This site on the 40S ribosomal protein S12 of flowering plants posed a problem of mixed chemistry. A helix bearing basic and hydrophobic side chains lay beside a strongly acidic loop, and the binder, an antibody Fv, had to accommodate both.

Target sequence: MSGEEQPVAVETPAPAPALGEPMDIMTALQLVLRKSLAHGGLARGLHEGAKVIEKHAAQLCVLAEDCNQPDYVKLVKALCADHNVNLISVPSAKTLGEWAGLCKIDSEGKARKVVGCSCVVVKDYGEETEGLHIVQEYVKSH

Starting design: VH: QVQLVQSGAEVKKPGASVKVSCKASGYNFTKYFIHWVRQAPGQGLEWMGYIRPKKDNTKYNEKFRGKATMTSDTSASTAYMELSSLRSDDTAVYYCARESDANIGLAYWGQGTTVTVSS VL: DIVMTQSPSTLSASVGDRVTITCKASQDIIFSVAWYQQKPGKAPKLLISDAKSLQSGVPSRFSGSGSGTEFTLTISSLQPDDFATYFCQQAFEPPWTFGQGTKLEIK

This is the structural model for those sequences.
Amino acid sequence: MSGEEQPVAVETPAPAPALGEPMDIMTALQLVLRKSLAHGGLARGLHEGAKVIEKHAAQLCVLAEDCNQPDYVKLVKALCADHNVNLISVPSAKTLGEWAGLCKIDSEGKARKVVGCSCVVVKDYGEETEGLHIVQEYVKSH
Amino acid sequence: QVQLVQSGAEVKKPGASVKVSCKASGYNFTKYFIHWVRQAPGQGLEWMGYIRPKKDNTKYNEKFRGKATMTSDTSASTAYMELSSLRSDDTAVYYCARESDANIGLAYWGQGTTVTVSS
Amino acid sequence: DIVMTQSPSTLSASVGDRVTITCKASQDIIFSVAWYQQKPGKAPKLLISDAKSLQSGVPSRFSGSGSGTEFTLTISSLQPDDFATYFCQQAFEPPWTFGQGTKLEIK
Repeated sequence: MSGEEQPVAVETPAPAPALGEPMDIMTALQLVLRKSLAHGGLARGLHEGAKVIEKHAAQLCVLAEDCNQPDYVKLVKALCADHNVNLISVPSAKTLGEWAGLCKIDSEGKARKVVGCSCVVVKDYGEETEGLHIVQEYVKSH
Repeated sequence: QVQLVQSGAEVKKPGASVKVSCKASGYNFTKYFIHWVRQAPGQGLEWMGYIRPKKDNTKYNEKFRGKATMTSDTSASTAYMELSSLRSDDTAVYYCARESDANIGLAYWGQGTTVTVSS
Repeated sequence: DIVMTQSPSTLSASVGDRVTITCKASQDIIFSVAWYQQKPGKAPKLLISDAKSLQSGVPSRFSGSGSGTEFTLTISSLQPDDFATYFCQQAFEPPWTFGQGTKLEIK
């Protein structure tokens, strides 16, 4: 379920979503990941994510599309399918890293440097927000 | 219209326990965490933890694990925090609070409950 | 635990002044900062979320800025109602932690 699900462009660093406006899926996903991070609900990276999926504790898997490792992508997708874990793709590991809180300030105190992340698994969404409902509807229909 | 109303002030002796209540109204109680924050006299704010009212998802600041027990009663839309084995340094104002709908931050606060522990 | 360090601890200012309060995080927390105002005997009031987002009903003279590890609350023209204690707070990851507070006093 890729291709037609291209995410909206996300600035670096990622801005807070606007309140009170209709929310697209990529903005909703960003909010969901930020709330989950604030509640300690993210596993970041394949190794930690795989452990969460195998223990039946995963609620969502988010995968970066620019992972140029077909075997890696296939493995993650198979793991999600075997454990009935919903999967959403985002365009880049840089974007996913930003949303998952993997940012660094360079040594000069300027411009953030984002550590890329190919896979993020949600263990706990935190709160049941409008963003979460949008994400849940998206994964059911795609 | 979101409102959090807490139980009244308590004076306790060392070794006793106290249970503070936080009655919520104006929103769907089971969809949001209730946070507990304390403020000792003349001090800053300390996050104690939160509970999702369905009782299956609590998180404690490790500093208060074993001291504080958070529970809820969904039929009464009320969260509770019990402090056990009270000592004088547990004297503080205890707040309940709820997160903002879309943003990070505690947007809604109870009025606070003063707990005084003195011999 | 993420430590939030505020400066100054106390600030004396006059009505009409521009004041700035700084908060430093012990690690990169992106935008995950909230600012609160607290008056004696009252609960904290959320002013700003996500470093820059002004809460509904908060006067536009309040603004927030910063990202990463350093954050600033600014009051552009101090009013009598603004004399209070201000706290920053990170909500990047548990345990959520507050700065020690900045007391803003009338000069």

Binder residues carry H: or L: for the heavy or light chain, each numbered sequentially, and unprefixed residues belong to the target. Initially the heavy chain covered the acidic loop from Asp124 to Glu128, while both chains met the helix between Arg34 and His39. All structures and binding outcomes here were computed, and none was tested by experiment.

## Candidate 1: CDR-H1 and CDR-L3

The first candidate combined H:Lys31Arg, L:Phe92Leu and L:Trp96His. The lysine had rested against Glu128, the phenylalanine against Leu37 and Gly101, and the tryptophan against Ala38, whose backbone it hydrogen-bonded. Computed binding went up, making this the best design so far.

In a shifted pose, H:Arg31 added a main-chain hydrogen bond with Glu128, L:Leu92 kept Leu37, and L:His96 only grazed Ala38. H:Lys54 gained a salt bridge to Glu128, although hydrogen bonds to His39 and Asp124 were lost. The smaller light-chain residues may have let the Fv settle toward Glu128, but no substitution was tested alone.

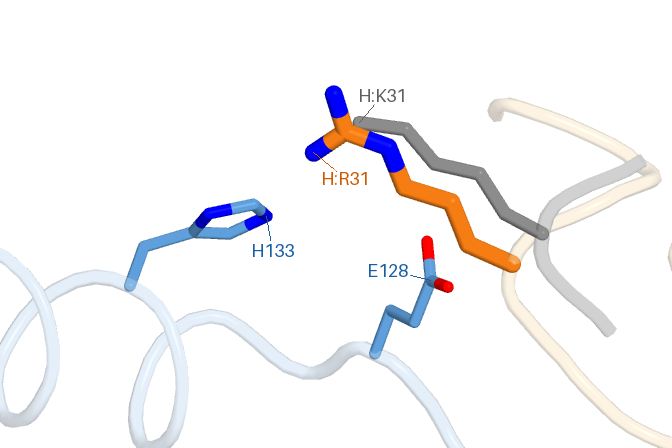
H:Lys31Arg near Glu128 and His133, with the old side chain gray, the new one orange and target residues blue. Only one of the repeated predictions is pictured each time, with dashes for its possible hydrogen bonds; a bond that most other predictions lack is treated as absent in the text.

## Candidate 2: CDR-L1 and CDR-L3

L:Ile30Ala, L:Phe31Thr and L:Leu92Ile came next. The isoleucine had touched Gly101 and Cys103, the phenylalanine Thr12, Pro13 and Arg34, and the leucine Leu37. The set was predicted to be neutral and was not kept.

The pose moved, with L:Ala30 brushing Glu98, L:Thr31 hydrogen-bonding to Arg34 and L:Ile92 still on Leu37. The polar contact perhaps offset the lost packing.

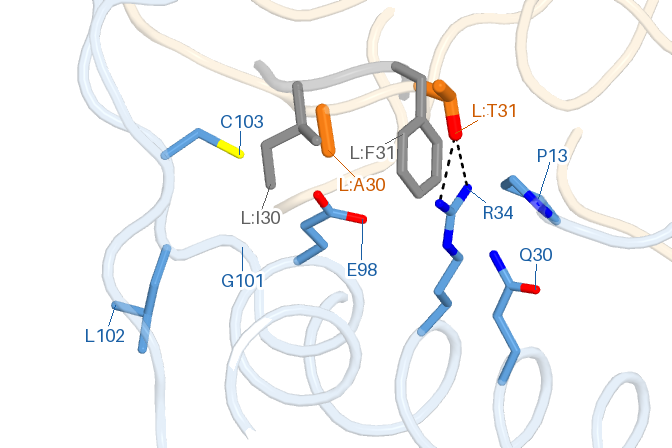
L:Phe31Thr and L:Ile30Ala, with Pro13, Arg34, Glu98, Gly101 and Cys103.

## Candidate 3: The heavy-chain loops

H:Arg31Gln and H:Arg52Tyr were joined by H:Ser100Phe. H:Arg31 had contacted Glu128, H:Arg52 had paired with Asp124 and hydrogen-bonded to His39 and Gly126, and the serine backbone had bonded to Lys35. This was a far poorer predicted binder and was discarded.

The complex could not be modelled reliably, so there were no new contacts to interpret. Removing positive charge beside the acidic loop or adding bulky rings could have been responsible.

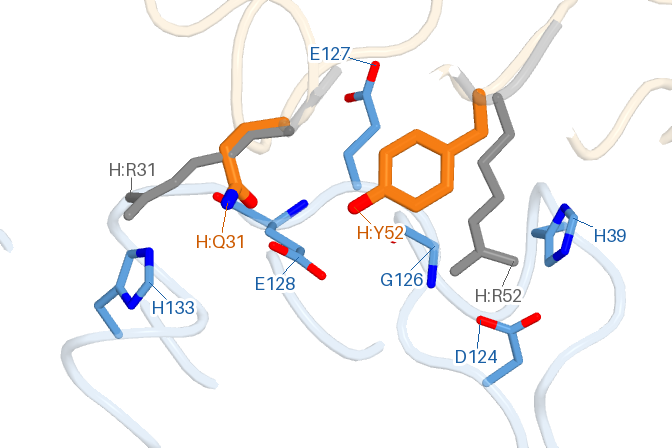
H:Arg52Tyr and H:Arg31Gln laid onto the earlier pose, near His39, Asp124, Gly126 and Glu128.

## Candidate 4: Heavy-chain position 32

H:Tyr32Gln replaced a ring that had lain against Glu127. Computed binding fell sharply, and the tyrosine stayed.

No dependable binding geometry emerged. Since this was the only substitution, a flexible amide probably could not supply the ring's broad packing surface or its support for the loop.

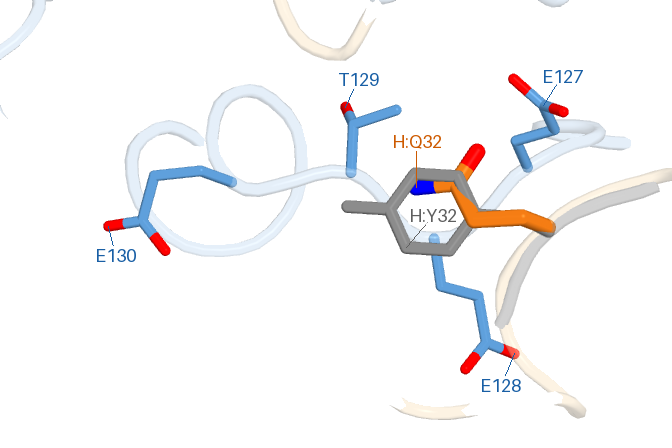
H:Tyr32Gln superimposed on the earlier pose, beside Glu127, Glu128 and Thr129.

## Candidate 5: Heavy-chain position 33

The neighbouring ring, changed by H:Phe33Asn, had spanned His39, Gly126 and Glu127 while its backbone bonded to Glu127. The substitution was predicted to be severely damaging and was dropped.

The Fv's placement became uncertain. Phenylalanine had touched both helix and acidic loop, and the small, polar asparagine likely filled that junction poorly.

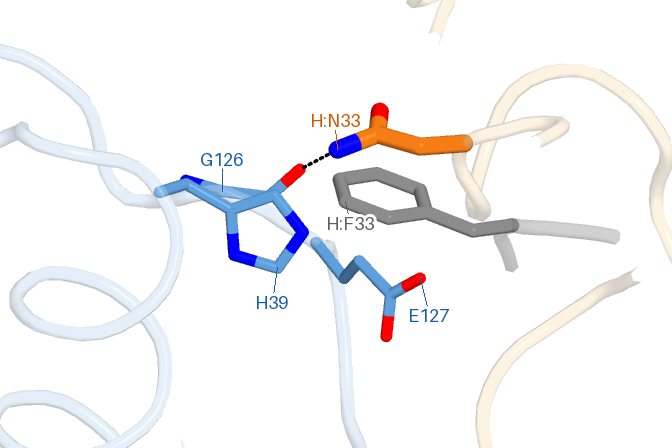
H:Phe33Asn with His39, Gly126 and Glu127.

## Candidate 6: CDR-H3 and CDR-L1

H:Ala102Thr altered a contact with Ala16, and L:Phe31Asp replaced the ring lying on Thr12, Pro13 and Arg34. The candidate was expected to be a weaker binder and was set aside.

L:Asp31 formed a salt bridge with Arg34, and H:Thr102 just reached the target's Leu31. The pose shifted, gaining hydrogen bonds to the Ala38 backbone but breaking the H:Lys54 bridge to Glu128. The gains apparently did not repay the loss of that bridge and the ring's packing.

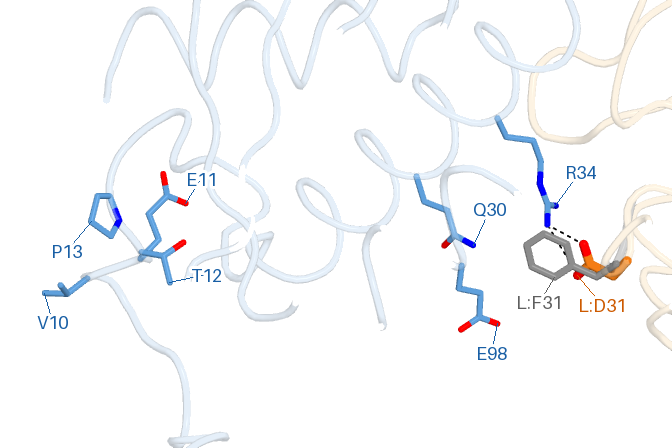
L:Phe31Asp among Thr12, Pro13 and Arg34.

## Candidate 7: Heavy-chain position 52

H:Arg52Gln removed the arginine that had engaged Asp124, His39 and Gly126. It was predicted to be beneficial and was carried forward.

Glutamine kept only the hydrogen bond to the Gly126 backbone. However, H:Lys55 took over the salt bridge to Asp124, and H:Tyr50 and H:Glu99 regained hydrogen bonds to the backbone and side chain of His39, respectively. The shorter, neutral residue seems to have made room for its neighbours.

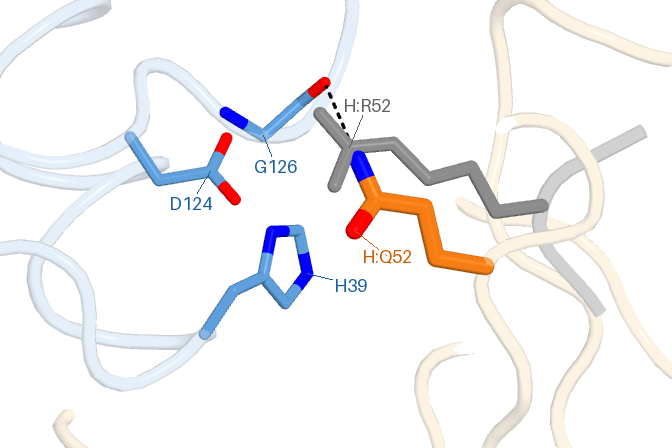
H:Arg52Gln beside His39, Asp124 and Gly126.

## Candidate 8: CDR-H1 and CDR-L1

H:Tyr32Phe took the hydroxyl off the ring against Glu127, while L:Ile30Val shortened a side chain touching Val10, Glu98, Gly101 and Cys103. The result was a better predicted binder and became the best design so far.

H:Phe32 now reached Thr129 as well as Glu127, L:Val30 made only glancing contacts, and H:Ile104 settled against Lys35. Closer packing of the ring was a plausible cause, though the two substitutions were never separated.

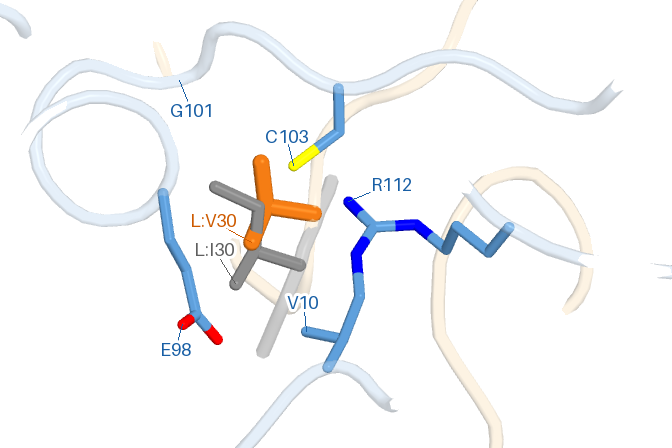
L:Ile30Val with Val10, Glu98, Gly101, Cys103 and Arg112.

## Candidate 9: Light-chain position 32

L:Ser32Phe enlarged a residue that had scarcely met Arg34. It was predicted to be strongly deleterious, so serine remained.

The ring contacted Arg34, Leu37 and Gly101, and the H:Ala102 backbone bonded to Arg34. Yet H:Glu99 lost its hold on His39 and Glu127, and H:Ile104 left Lys35. The added bulk probably disturbed the seating of CDR-H3.

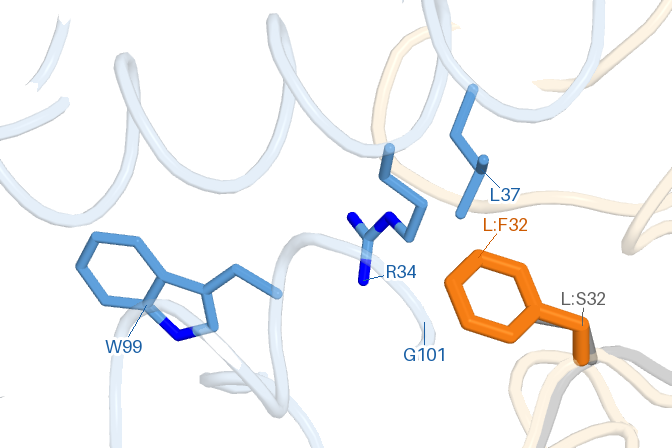
L:Ser32Phe near Arg34, Leu37, Trp99 and Gly101.

## Candidate 10: Lysines in CDR-H1

H:Arg31Lys and H:Phe32Lys changed the arginine on Glu128 and the ring on Glu127 and Thr129. Computed binding went down steeply, and neither was kept.

H:Lys32 did form a salt bridge with Glu127, but H:Lys31 left Glu128 and merely skimmed Glu127. H:Phe33 also lost Glu127, and H:Lys54 its bridge to Glu128. As with glutamine at H:32, losing the ring may have undone the local fit, despite the complementary charge.

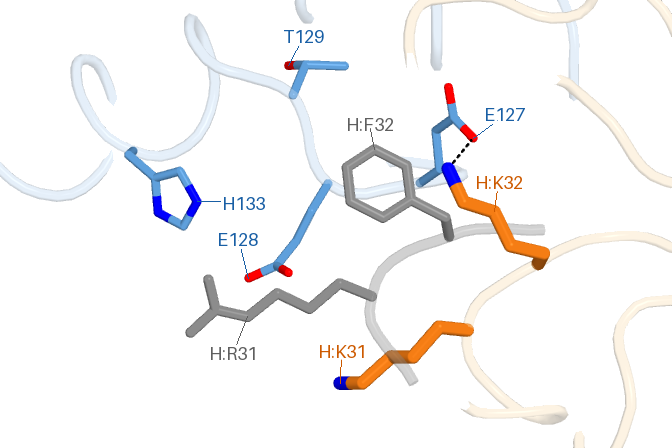
H:Arg31Lys and H:Phe32Lys beside Glu127, Glu128 and Thr129.

## Candidate 11: CDR-H1, CDR-L2 and CDR-L3

H:Phe33Tyr modified the ring between His39 and the acidic loop, L:Lys52Glu reversed a charge next to Thr12, and L:Leu92Ile reshaped a residue contacting Leu37 and Ala38. Together they gave a poorer predicted binder, which was not retained.

H:Tyr33 and L:Ile92 preserved their predecessors' contacts, whereas L:Glu52 found no stable partner. Packing on Thr129, Ala38 and Pro13 was lost elsewhere, suggesting a general loosening that could not be assigned to one substitution.

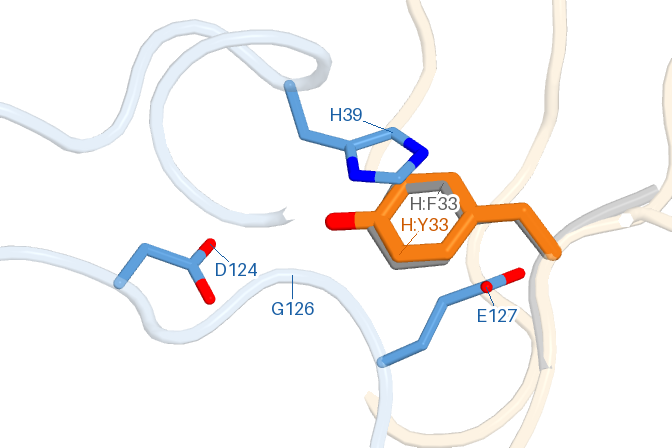
H:Phe33Tyr with His39, Asp124, Gly126 and Glu127.

## Candidate 12: Heavy-chain position 31

H:Arg31Phe replaced the arginine that lay along Glu128 and shared a main-chain hydrogen bond with it. The substitution was predicted to be tolerated, with binding essentially unchanged, and arginine stayed.

Phenylalanine reproduced those contacts, implying that backbone position and packing mattered more here than charge.

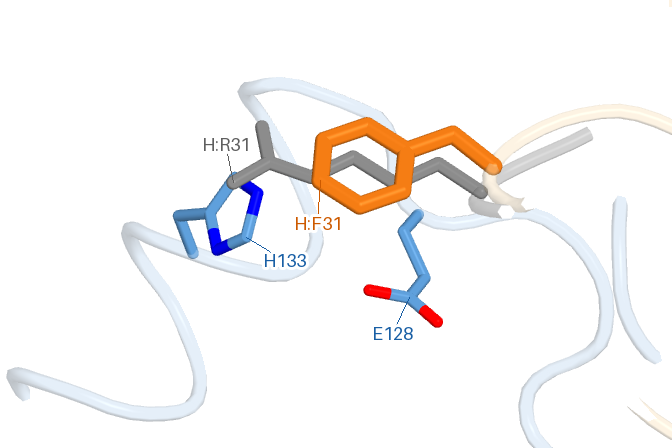
H:Arg31Phe next to Glu128 and His133.

## Candidate 13: CDR-H1 and CDR-H2

H:Phe33Asn returned, now with H:Lys55Arg. The ring had covered His39, Gly126 and Glu127, and the lysine had paired with Asp124. Computed binding went down, leaving the best design so far unchanged.

H:Arg55 kept the salt bridge, and H:Asn33 hydrogen-bonded to His39 and the Gly126 backbone while still touching Glu127. H:Phe32 lost Thr129. Even with further hydrogen bonds nearby, polar contacts seemed unable to replace the ring's packing, in line with candidate 5.

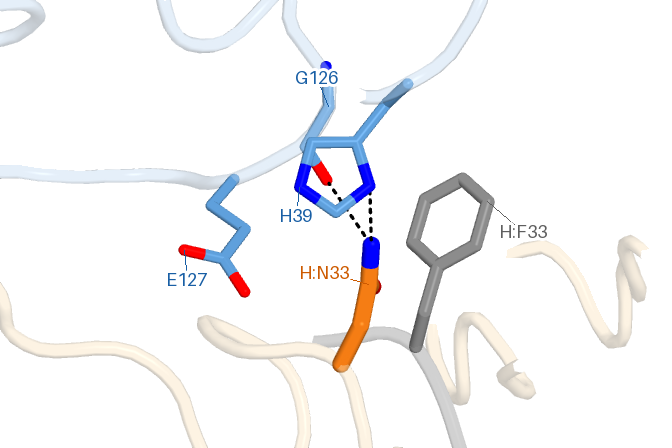
H:Phe33Asn amid His39, Gly126 and Glu127.

## Candidate 14: Tryptophan in CDR-L1

L:Ser32Trp put an indole where serine had lightly touched Arg34. This candidate was expected to be a much weaker binder and was rejected.

Tryptophan lay against Arg34 and Leu37, but L:Phe31 lost Pro13, and L:Leu92 and L:Pro94 lost contacts with Ala38. Like phenylalanine, it appeared to make its own contacts by displacing others.

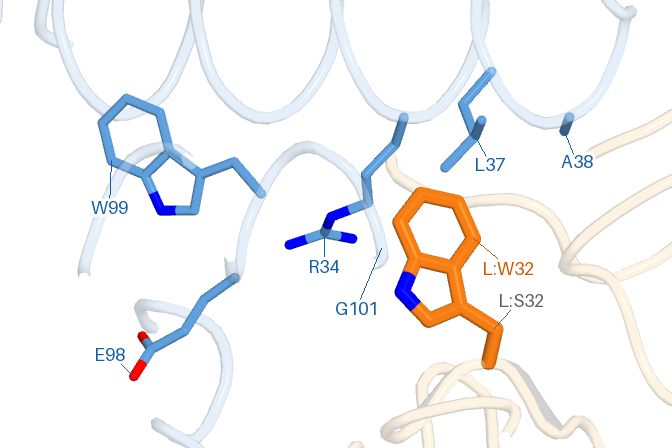
L:Ser32Trp near Arg34, Leu37 and Ala38.

## Candidate 15: Aliphatic side chains in the light chain

L:Phe31Leu, L:Glu93Val and L:His96Met were made together. The phenylalanine had touched Val10, Pro13 and Arg34, the glutamate Leu37, and the histidine Ala38, by now with a hydrogen bond to its backbone. The combination was predicted to be highly damaging and was not adopted.

L:Leu31 hardly reached Arg34, L:Val93 stayed on Leu37, and L:Met96 touched Ala38 without the hydrogen bond. The pose changed and heavy-chain bonds to His39 and Gly126 disappeared, so these light-chain residues may have helped orient the whole Fv.

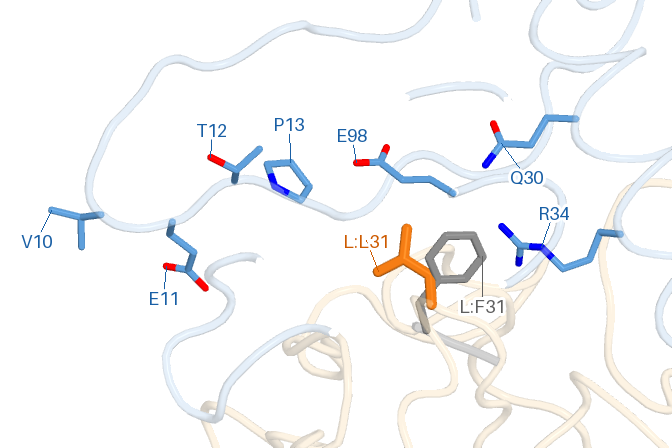
L:Phe31Leu with Val10, Pro13 and Arg34.

## The resulting design

Candidate 8 was the best overall and was expected to be a far stronger binder than the start, with a confidently modelled interface. It carried H:Lys31Arg, H:Tyr32Phe, H:Arg52Gln, L:Ile30Val, L:Phe92Leu and L:Trp96His.

Final design: VH: QVQLVQSGAEVKKPGASVKVSCKASGYNFTRFFIHWVRQAPGQGLEWMGYIQPKKDNTKYNEKFRGKATMTSDTSASTAYMELSSLRSDDTAVYYCARESDANIGLAYWGQGTTVTVSS VL: DIVMTQSPSTLSASVGDRVTITCKASQDIVFSVAWYQQKPGKAPKLLISDAKSLQSGVPSRFSGSGSGTEFTLTISSLQPDDFATYFCQQALEPPHTFGQGTKLEIK

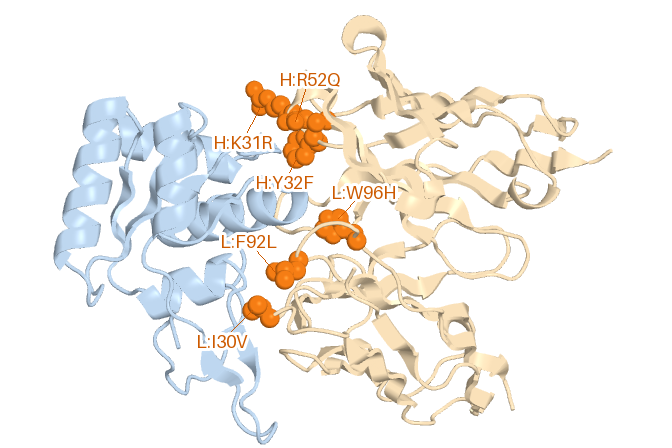
The final complex, with the target pale blue, the binder pale orange and side chains that differ from the start as orange spheres.

At the acidic loop, the predictions favored phenylalanines at H:32 and H:33, glutamine over arginine at H:52, and a pose in which H:Lys54 and H:Lys55 met Glu128 and Asp124. Either arginine or phenylalanine served at H:31. Along the helix, the favored design paired H:Glu99 with Lys35 and L:Asp50 with Arg34, though neither was varied. It also placed leucine at L:92 against Leu37, a hydrogen-bond donor at L:96 toward Ala38, and a ring at L:31 by Pro13, although these positions changed only in combinations.

The predictions argued against large aromatics in place of the small L:Ser32, and against trading the rings at H:32 and H:33 for amides or, at H:32, lysine. New salt bridges and hydrogen bonds often failed to raise computed binding when the surrounding packing was lost.